The binder, an antibody Fv, covers a patch of helix and loop on a TRASH domain-containing protein from Sulfolobaceae. One helix runs into a loop rich in glutamate, and a helical stretch near the C-terminus lies alongside.

Target sequence: MQDPVCKMEVENTTPYRINYRGITYYFCSKGCLDEFKKNLTKYVSPADLNKKIDVKIVYCRPCKYMDRALNLARDILSYFEEVNVELVQGDRGILDIYVNDELVFSRYIEKRFPESEEILKSIGQKLQLARQS

Starting binder: VH: EVQLVESGGGLVQPGGSLRLSCAASGYTLSSYRMHWVRQAPGKGLEWVGYNFLSRGSTNYNEKFKGRFTISSDKSKNTAYLQMNSLRAEDTAVYYCSRFDSLTGFDYWGQGTLVTVSS VL: DIQMTQSPSSLSASVGDRVTITCRASQAVSFFLAWYQQKPGKAPKLLIYSADTLQTGVPSRFSGSGSGTDFTLTISSLQPEDFATYYCQERKGRLFTFGQGTKVEIK

The structures and outcomes described here come from a structural model and have not been verified by experiment. Numbering runs sequentially along each chain, not by an antibody scheme. Binder residues are marked heavy-chain or light-chain, and all others belong to the target. Each round mutates the incumbent, the best design so far, and is judged against it.

## Round 1: light-chain 31

Problem: Light-chain F31, in CDR-L1, lies against E117 and K121, and its backbone hydrogen-bonds to E117. What does F31L do?

Solution: The predicted effect is neutral, so the starting design stays. Leucine touches the same residues without the backbone bond, suggesting that this contact does not need a ring.

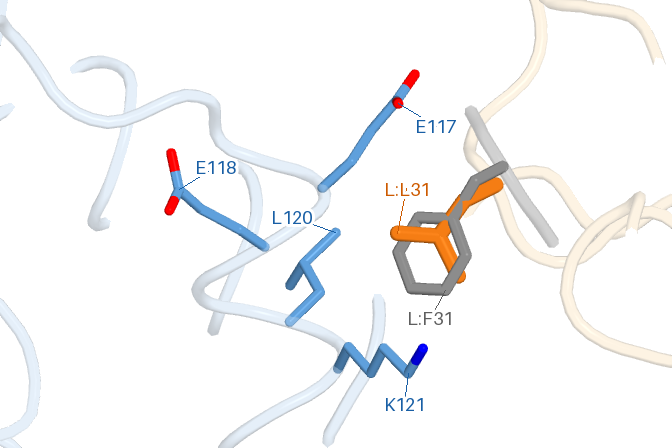
Light-chain F31L near E117, E118, L120 and K121, with the old side chain gray, the new one orange and target residues blue. Throughout, dashed lines are the polar contacts of just the one model drawn; only those that persist from model to model count as bonds in the text.

## Round 2: light-chain 29 and 33

Problem: In CDR-L1, light-chain V29 only grazes E117, and light-chain L33 has no lasting target contact. What follows from V29Y/L33F?

Solution: The design is predicted to bind better and becomes the incumbent. The pose shifts, and light-chain Y29 hydrogen-bonds to D75 while resting against Y79, E117 and L120. Light-chain F33 stays out of contact. Tyrosine's reach and hydroxyl offer a plausible explanation, but this round cannot separate the mutations.

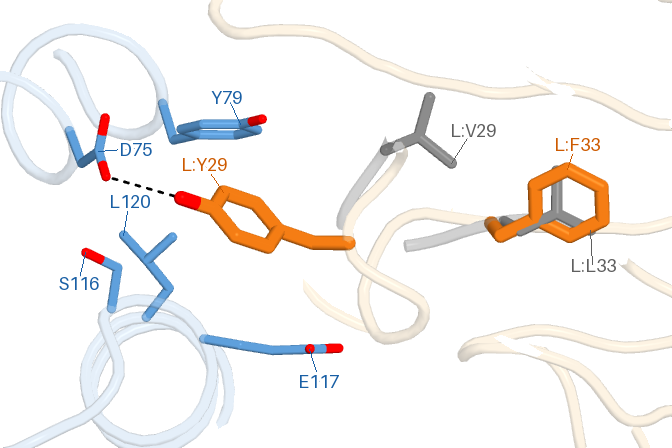
Light-chain V29Y/L33F near D75, Y79, E117 and L120, with the old binder overlaid on the new pose.

## Round 3: light-chain 91

Problem: Light-chain R91, in CDR-L3, leans on Y79 and hydrogen-bonds to its backbone. How does R91S fare?

Solution: The predicted effect is strongly negative, and the mutation is dropped. The model can no longer place the binder reliably. Serine can form hydrogen bonds, but is probably too short to replace either interaction.

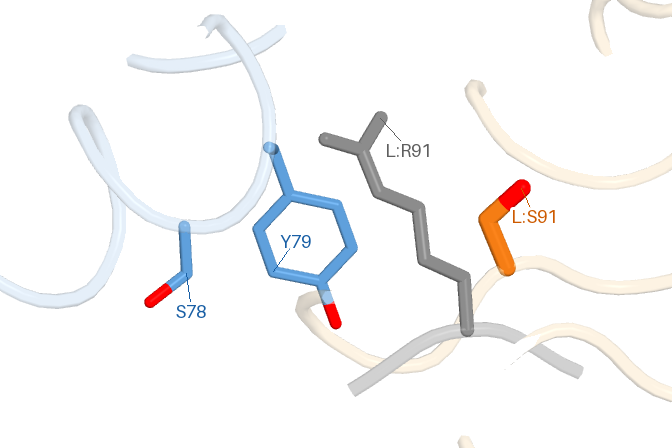
Light-chain R91S beside S78 and Y79.

## Round 4: heavy-chain 33

Problem: Heavy-chain R33, in CDR-H1, forms salt bridges with E81 and E82 and a hydrogen bond to the Y79 backbone. What happens with R33M?

Solution: This variant is predicted to bind much worse and is discarded. Methionine finds no stable contact, and heavy-chain Y50 stops pressing against E81. A long but uncharged side chain apparently cannot serve this acidic loop.

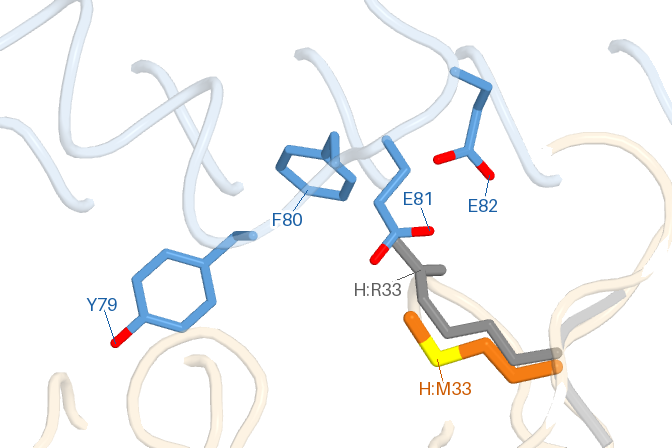
Heavy-chain R33M beside Y79, F80, E81 and E82.

## Round 5: heavy-chain 30 and 31

Problem: Heavy-chain S30 makes no regular target contact, and heavy-chain S31 just brushes R131. What does S30G/S31T do to this part of CDR-H1?

Solution: Predicted binding is about the same, and the incumbent stands. Glycine remains out of contact and threonine still only brushes R131, as suits positions at the rim.

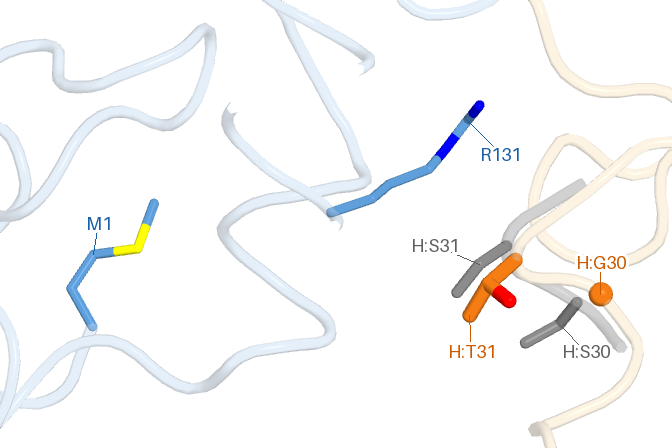
Heavy-chain S30G/S31T with M1 and R131.

## Round 6: light-chain 29

Problem: Light-chain Y29 hydrogen-bonds to D75 and contacts Y79, E117 and L120. What is the effect of Y29V, with light-chain F33 left in place?

Solution: The predicted effect is negative, so tyrosine stays. Valine loses hold of the target, and light-chain S30 loses its backbone bond to E117. This isolates a contribution from tyrosine, probably because it spans the two helices. Whether light-chain F33 adds anything remains open.

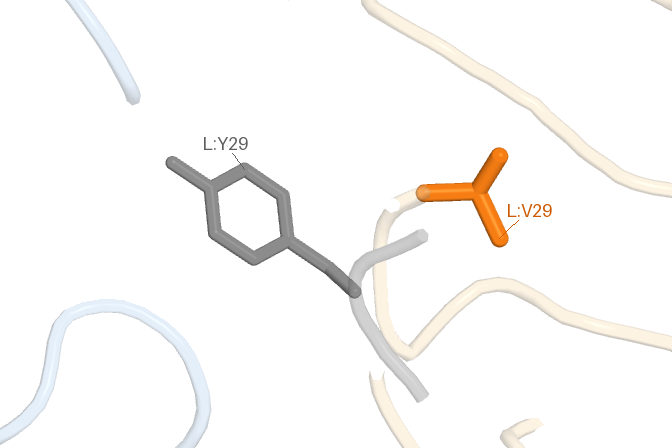
Light-chain Y29V, with the old binder overlaid on the new pose and no target residue near enough to draw.

## Round 7: light-chain 31

Problem: In the present incumbent, light-chain F31 rests on K121 and hydrogen-bonds to E117 through its backbone. How does F31L fare in this setting?

Solution: The variant is predicted to bind better and takes over as incumbent. Leucine keeps the backbone bond and fits against E117, L120 and K121, while heavy-chain L102 gains contact with G124. The same mutation was neutral in round 1, so the pose adopted in round 2 probably lets leucine reach L120.

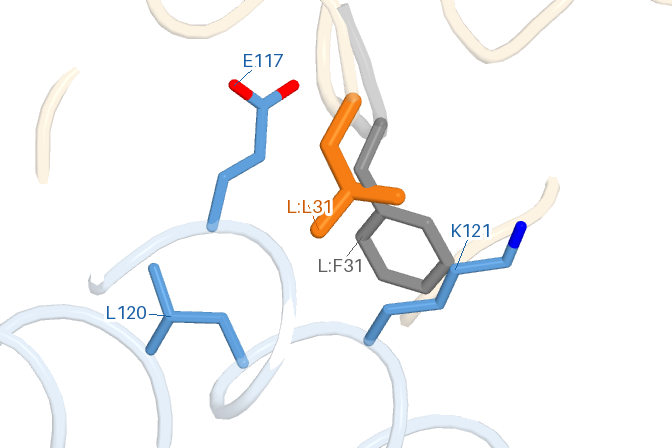
Light-chain F31L against E117, L120 and K121.

## Round 8: heavy-chain 99

Problem: Heavy-chain F99 lies in CDR-H3 and has no persistent contact with the target. What comes of F99L?

Solution: The predicted effect is positive, and the mutation is carried forward. Leucine does not engage the target either, but heavy-chain S101 now hydrogen-bonds to the G124 backbone and touches L127. The smaller side chain may let CDR-H3 settle against the helix.

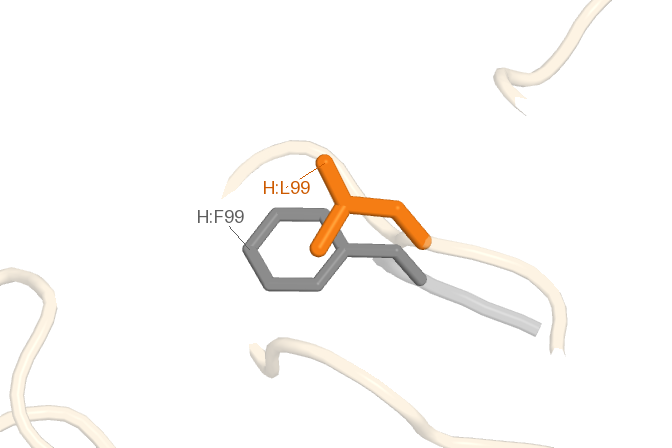
Heavy-chain F99L, with no target residue near enough to draw.

## Round 9: light-chain 32

Problem: Light-chain F32, in CDR-L1, sits against Y79, F80 and L120. How does the design respond to F32L?

Solution: It is predicted to bind far worse, and phenylalanine is retained. No dependable pose emerges. Leucine is also hydrophobic, so this aromatic-rich patch seems to need the size or flat face of a ring.

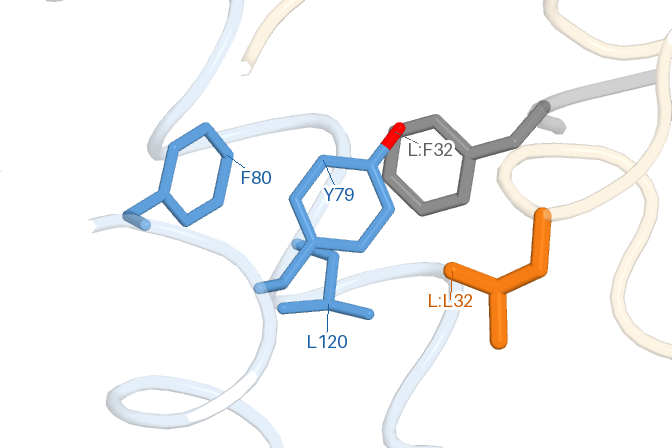
Light-chain F32L beside Y79, F80 and L120.

## Round 10: heavy-chain 52

Problem: Heavy-chain F52, in CDR-H2, lies across E81 and E82. What does F52L do?

Solution: The model predicts little change, and the incumbent remains. Leucine covers both glutamates too, so a nonpolar surface against their carbon stems seems sufficient.

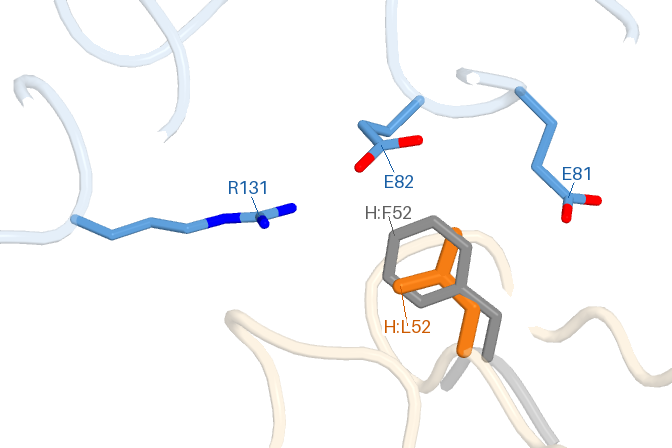
Heavy-chain F52L with E81, E82 and R131.

## Round 11: light-chain 91

Problem: Light-chain R91 still contacts Y79 and hydrogen-bonds to its backbone. What happens with R91M?

Solution: The predicted effect is negative, and arginine stays. Methionine keeps the packing against Y79 but cannot donate the hydrogen bond. Taken with the more damaging serine, this suggests that both length and a donor at the tip matter.

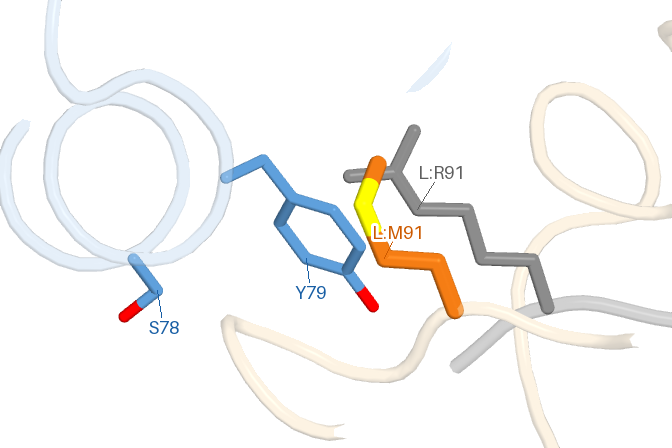
Light-chain R91M beside S78 and Y79.

## Round 12: heavy-chain 28

Problem: Heavy-chain T28, in CDR-H1, makes no sustained target contact. What follows from T28S?

Solution: Predicted binding is essentially unchanged, so the mutation is not kept. Serine also stays clear of the target, and the missing methyl group appears unimportant.

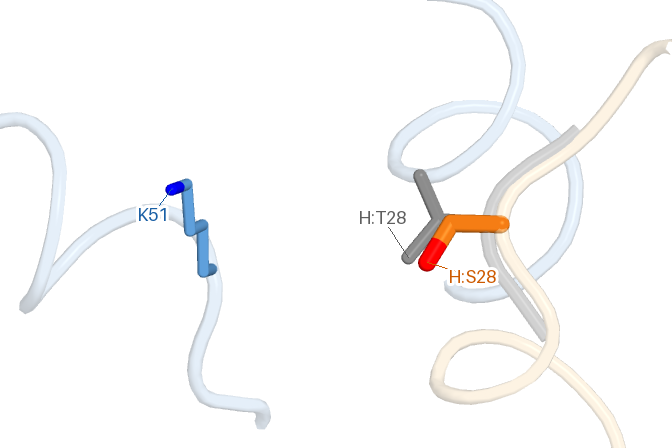
Heavy-chain T28S with K51.

## Round 13: heavy-chain 33 and 102

Problem: Heavy-chain R33 engages E81, E82 and the Y79 backbone, though it lies near the similarly charged R131. Heavy-chain L102, in CDR-H3, covers G124, Q125 and Q128. How does R33K/L102G fare?

Solution: The pair is predicted to bind worse and is set aside. Lysine retains only E81, glycine hardly reaches Q128, and heavy-chain D100 and S101 lose contacts with the helix. Either mutation, or both, could be responsible.

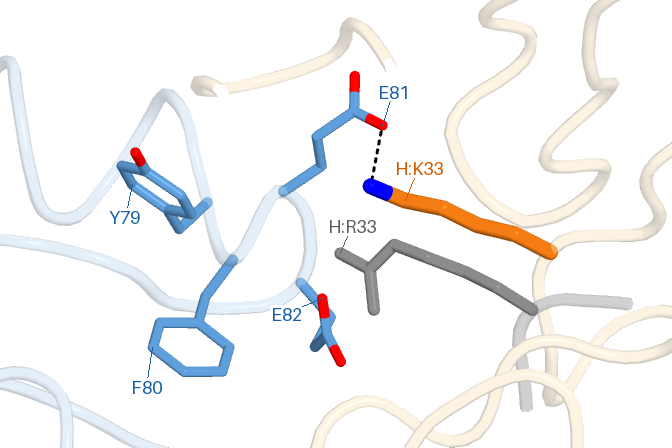
Heavy-chain R33K beside Y79, F80, E81 and E82.

## Round 14: heavy-chain 33 and light-chain 31

Problem: Heavy-chain R33 holds E81, E82 and the Y79 backbone, while light-chain L31 contacts E117, L120 and K121. What results from heavy-chain R33K with light-chain L31N?

Solution: The predicted effect is negative, leaving the incumbent in place. Lysine again holds only E81. Asparagine touches E117 and hydrogen-bonds to its backbone but misses L120 and K121, and light-chain Y29 loses D75, E117 and L120. Both regions give up contacts, so neither mutation can be singled out.

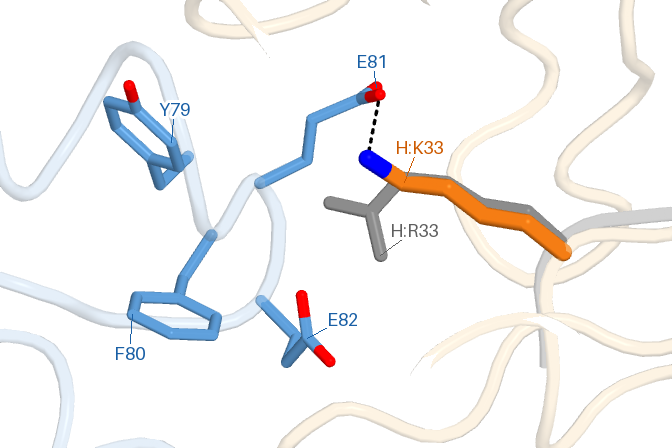
Heavy-chain R33K, one of this round's mutations, beside Y79, F80, E81 and E82.

## Round 15: light-chain 31

Problem: Light-chain L31 fits against E117, L120 and K121, with a backbone bond to E117. What does L31F do now?

Solution: Phenylalanine is predicted to bind worse, so leucine stays. The ring keeps E117 and K121 but misses L120, and heavy-chain L102 loses G124. This mirrors round 7 and supports a closer fit for leucine in this pose.

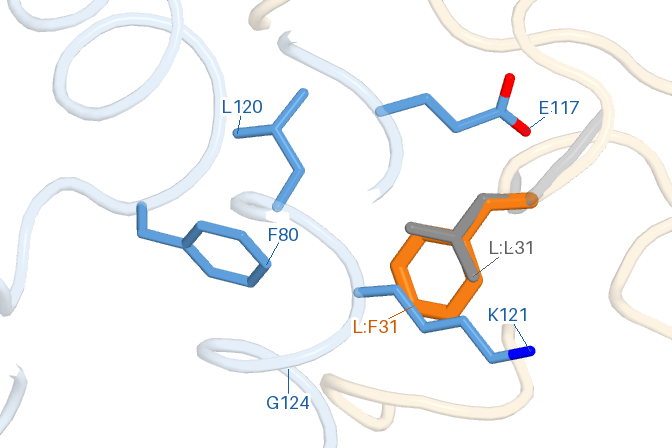
Light-chain L31F near E117, L120, K121 and G124, with the old binder overlaid on the new pose.

## Round 16: light-chain 93

Problem: Light-chain G93, in CDR-L3, hydrogen-bonds to Y79 through its backbone. What is the effect of G93K?

Solution: The predicted effect is neutral, and glycine remains. Lysine preserves the bond and adds contact with S78 and Y79. The contacts do not explain why this brings no gain.

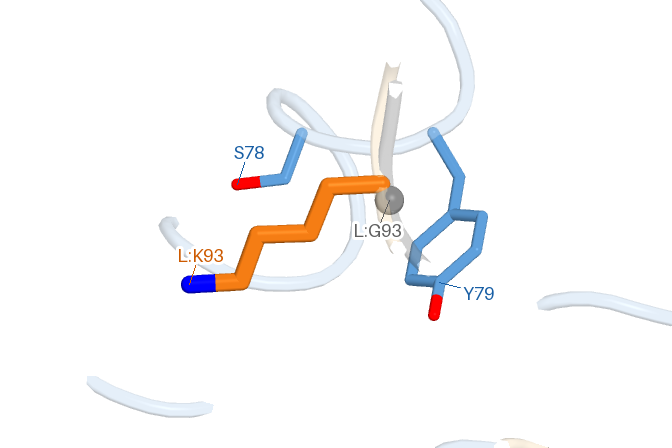
Light-chain G93K beside S78 and Y79.

## Round 17: light-chain 31

Problem: Light-chain L31 contacts E117, L120 and K121. How does L31W fare?

Solution: Tryptophan is predicted to bind worse and is not adopted. It keeps the backbone bond to E117 but lies on K121 and G124, missing L120. Heavy-chain D100 and S101 lose their hydrogen bonds to the helix, perhaps because the bulky ring alters how the binder sits.

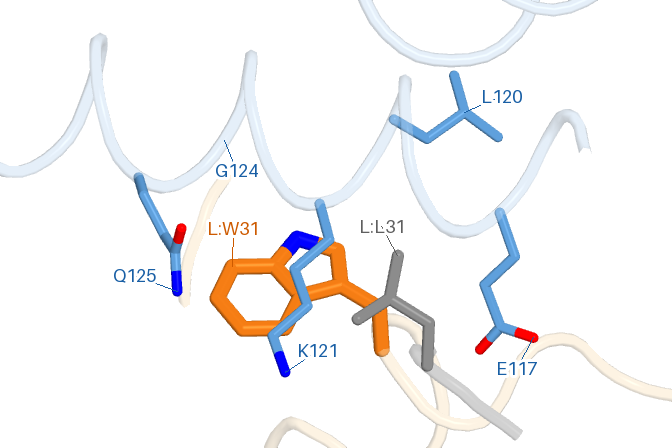
Light-chain L31W near E117, L120, K121, G124 and Q125.

## What this target wants

The best design is the incumbent from round 8, carrying light-chain V29Y/F31L/L33F and heavy-chain F99L. It is predicted to bind far better than the start, and the model is confident in its interface.

Final binder: VH: EVQLVESGGGLVQPGGSLRLSCAASGYTLSSYRMHWVRQAPGKGLEWVGYNFLSRGSTNYNEKFKGRFTISSDKSKNTAYLQMNSLRAEDTAVYYCSRLDSLTGFDYWGQGTLVTVSS VL: DIQMTQSPSSLSASVGDRVTITCRASQAYSLFFAWYQQKPGKAPKLLIYSADTLQTGVPSRFSGSGSGTDFTLTISSLQPEDFATYYCQERKGRLFTFGQGTKVEIK

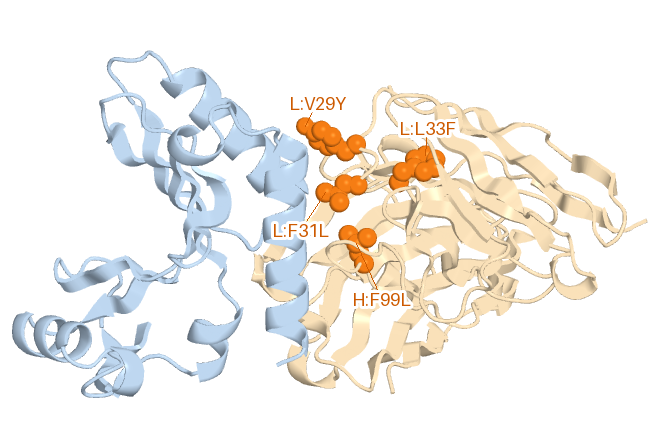
The final complex, with the target pale blue, the binder pale orange and the side chains that differ from the start as orange spheres.

Around Y79, F80 and L120, the predictions favor aromatic packing backed by hydrogen bonds. That means phenylalanine at light-chain 32, tyrosine reaching D75 from light-chain 29, and arginine reaching the Y79 backbone from light-chain 91. With that tyrosine present, they favor leucine at light-chain 31, where it meets L120 and larger rings do not.

At E81 and E82, they favor arginine at heavy-chain 33, supported by heavy-chain Y50, R55 and S57 and light-chain R94, which were never varied. Lysine at heavy-chain 33 makes fewer contacts, though it was never tried alone. Heavy-chain 100 to 102 cover the helix from G124 to Q128, apparently helped by leucine at heavy-chain 99.

The substitutions tried at heavy-chain 28, 30, 31 and 52 and light-chain 93 make little predicted difference. The predictions argue against removing the charge at heavy-chain 33, losing the long hydrogen-bond donor at light-chain 91, shrinking the aromatics at light-chain 29 or 32, and adding bulk at light-chain 31.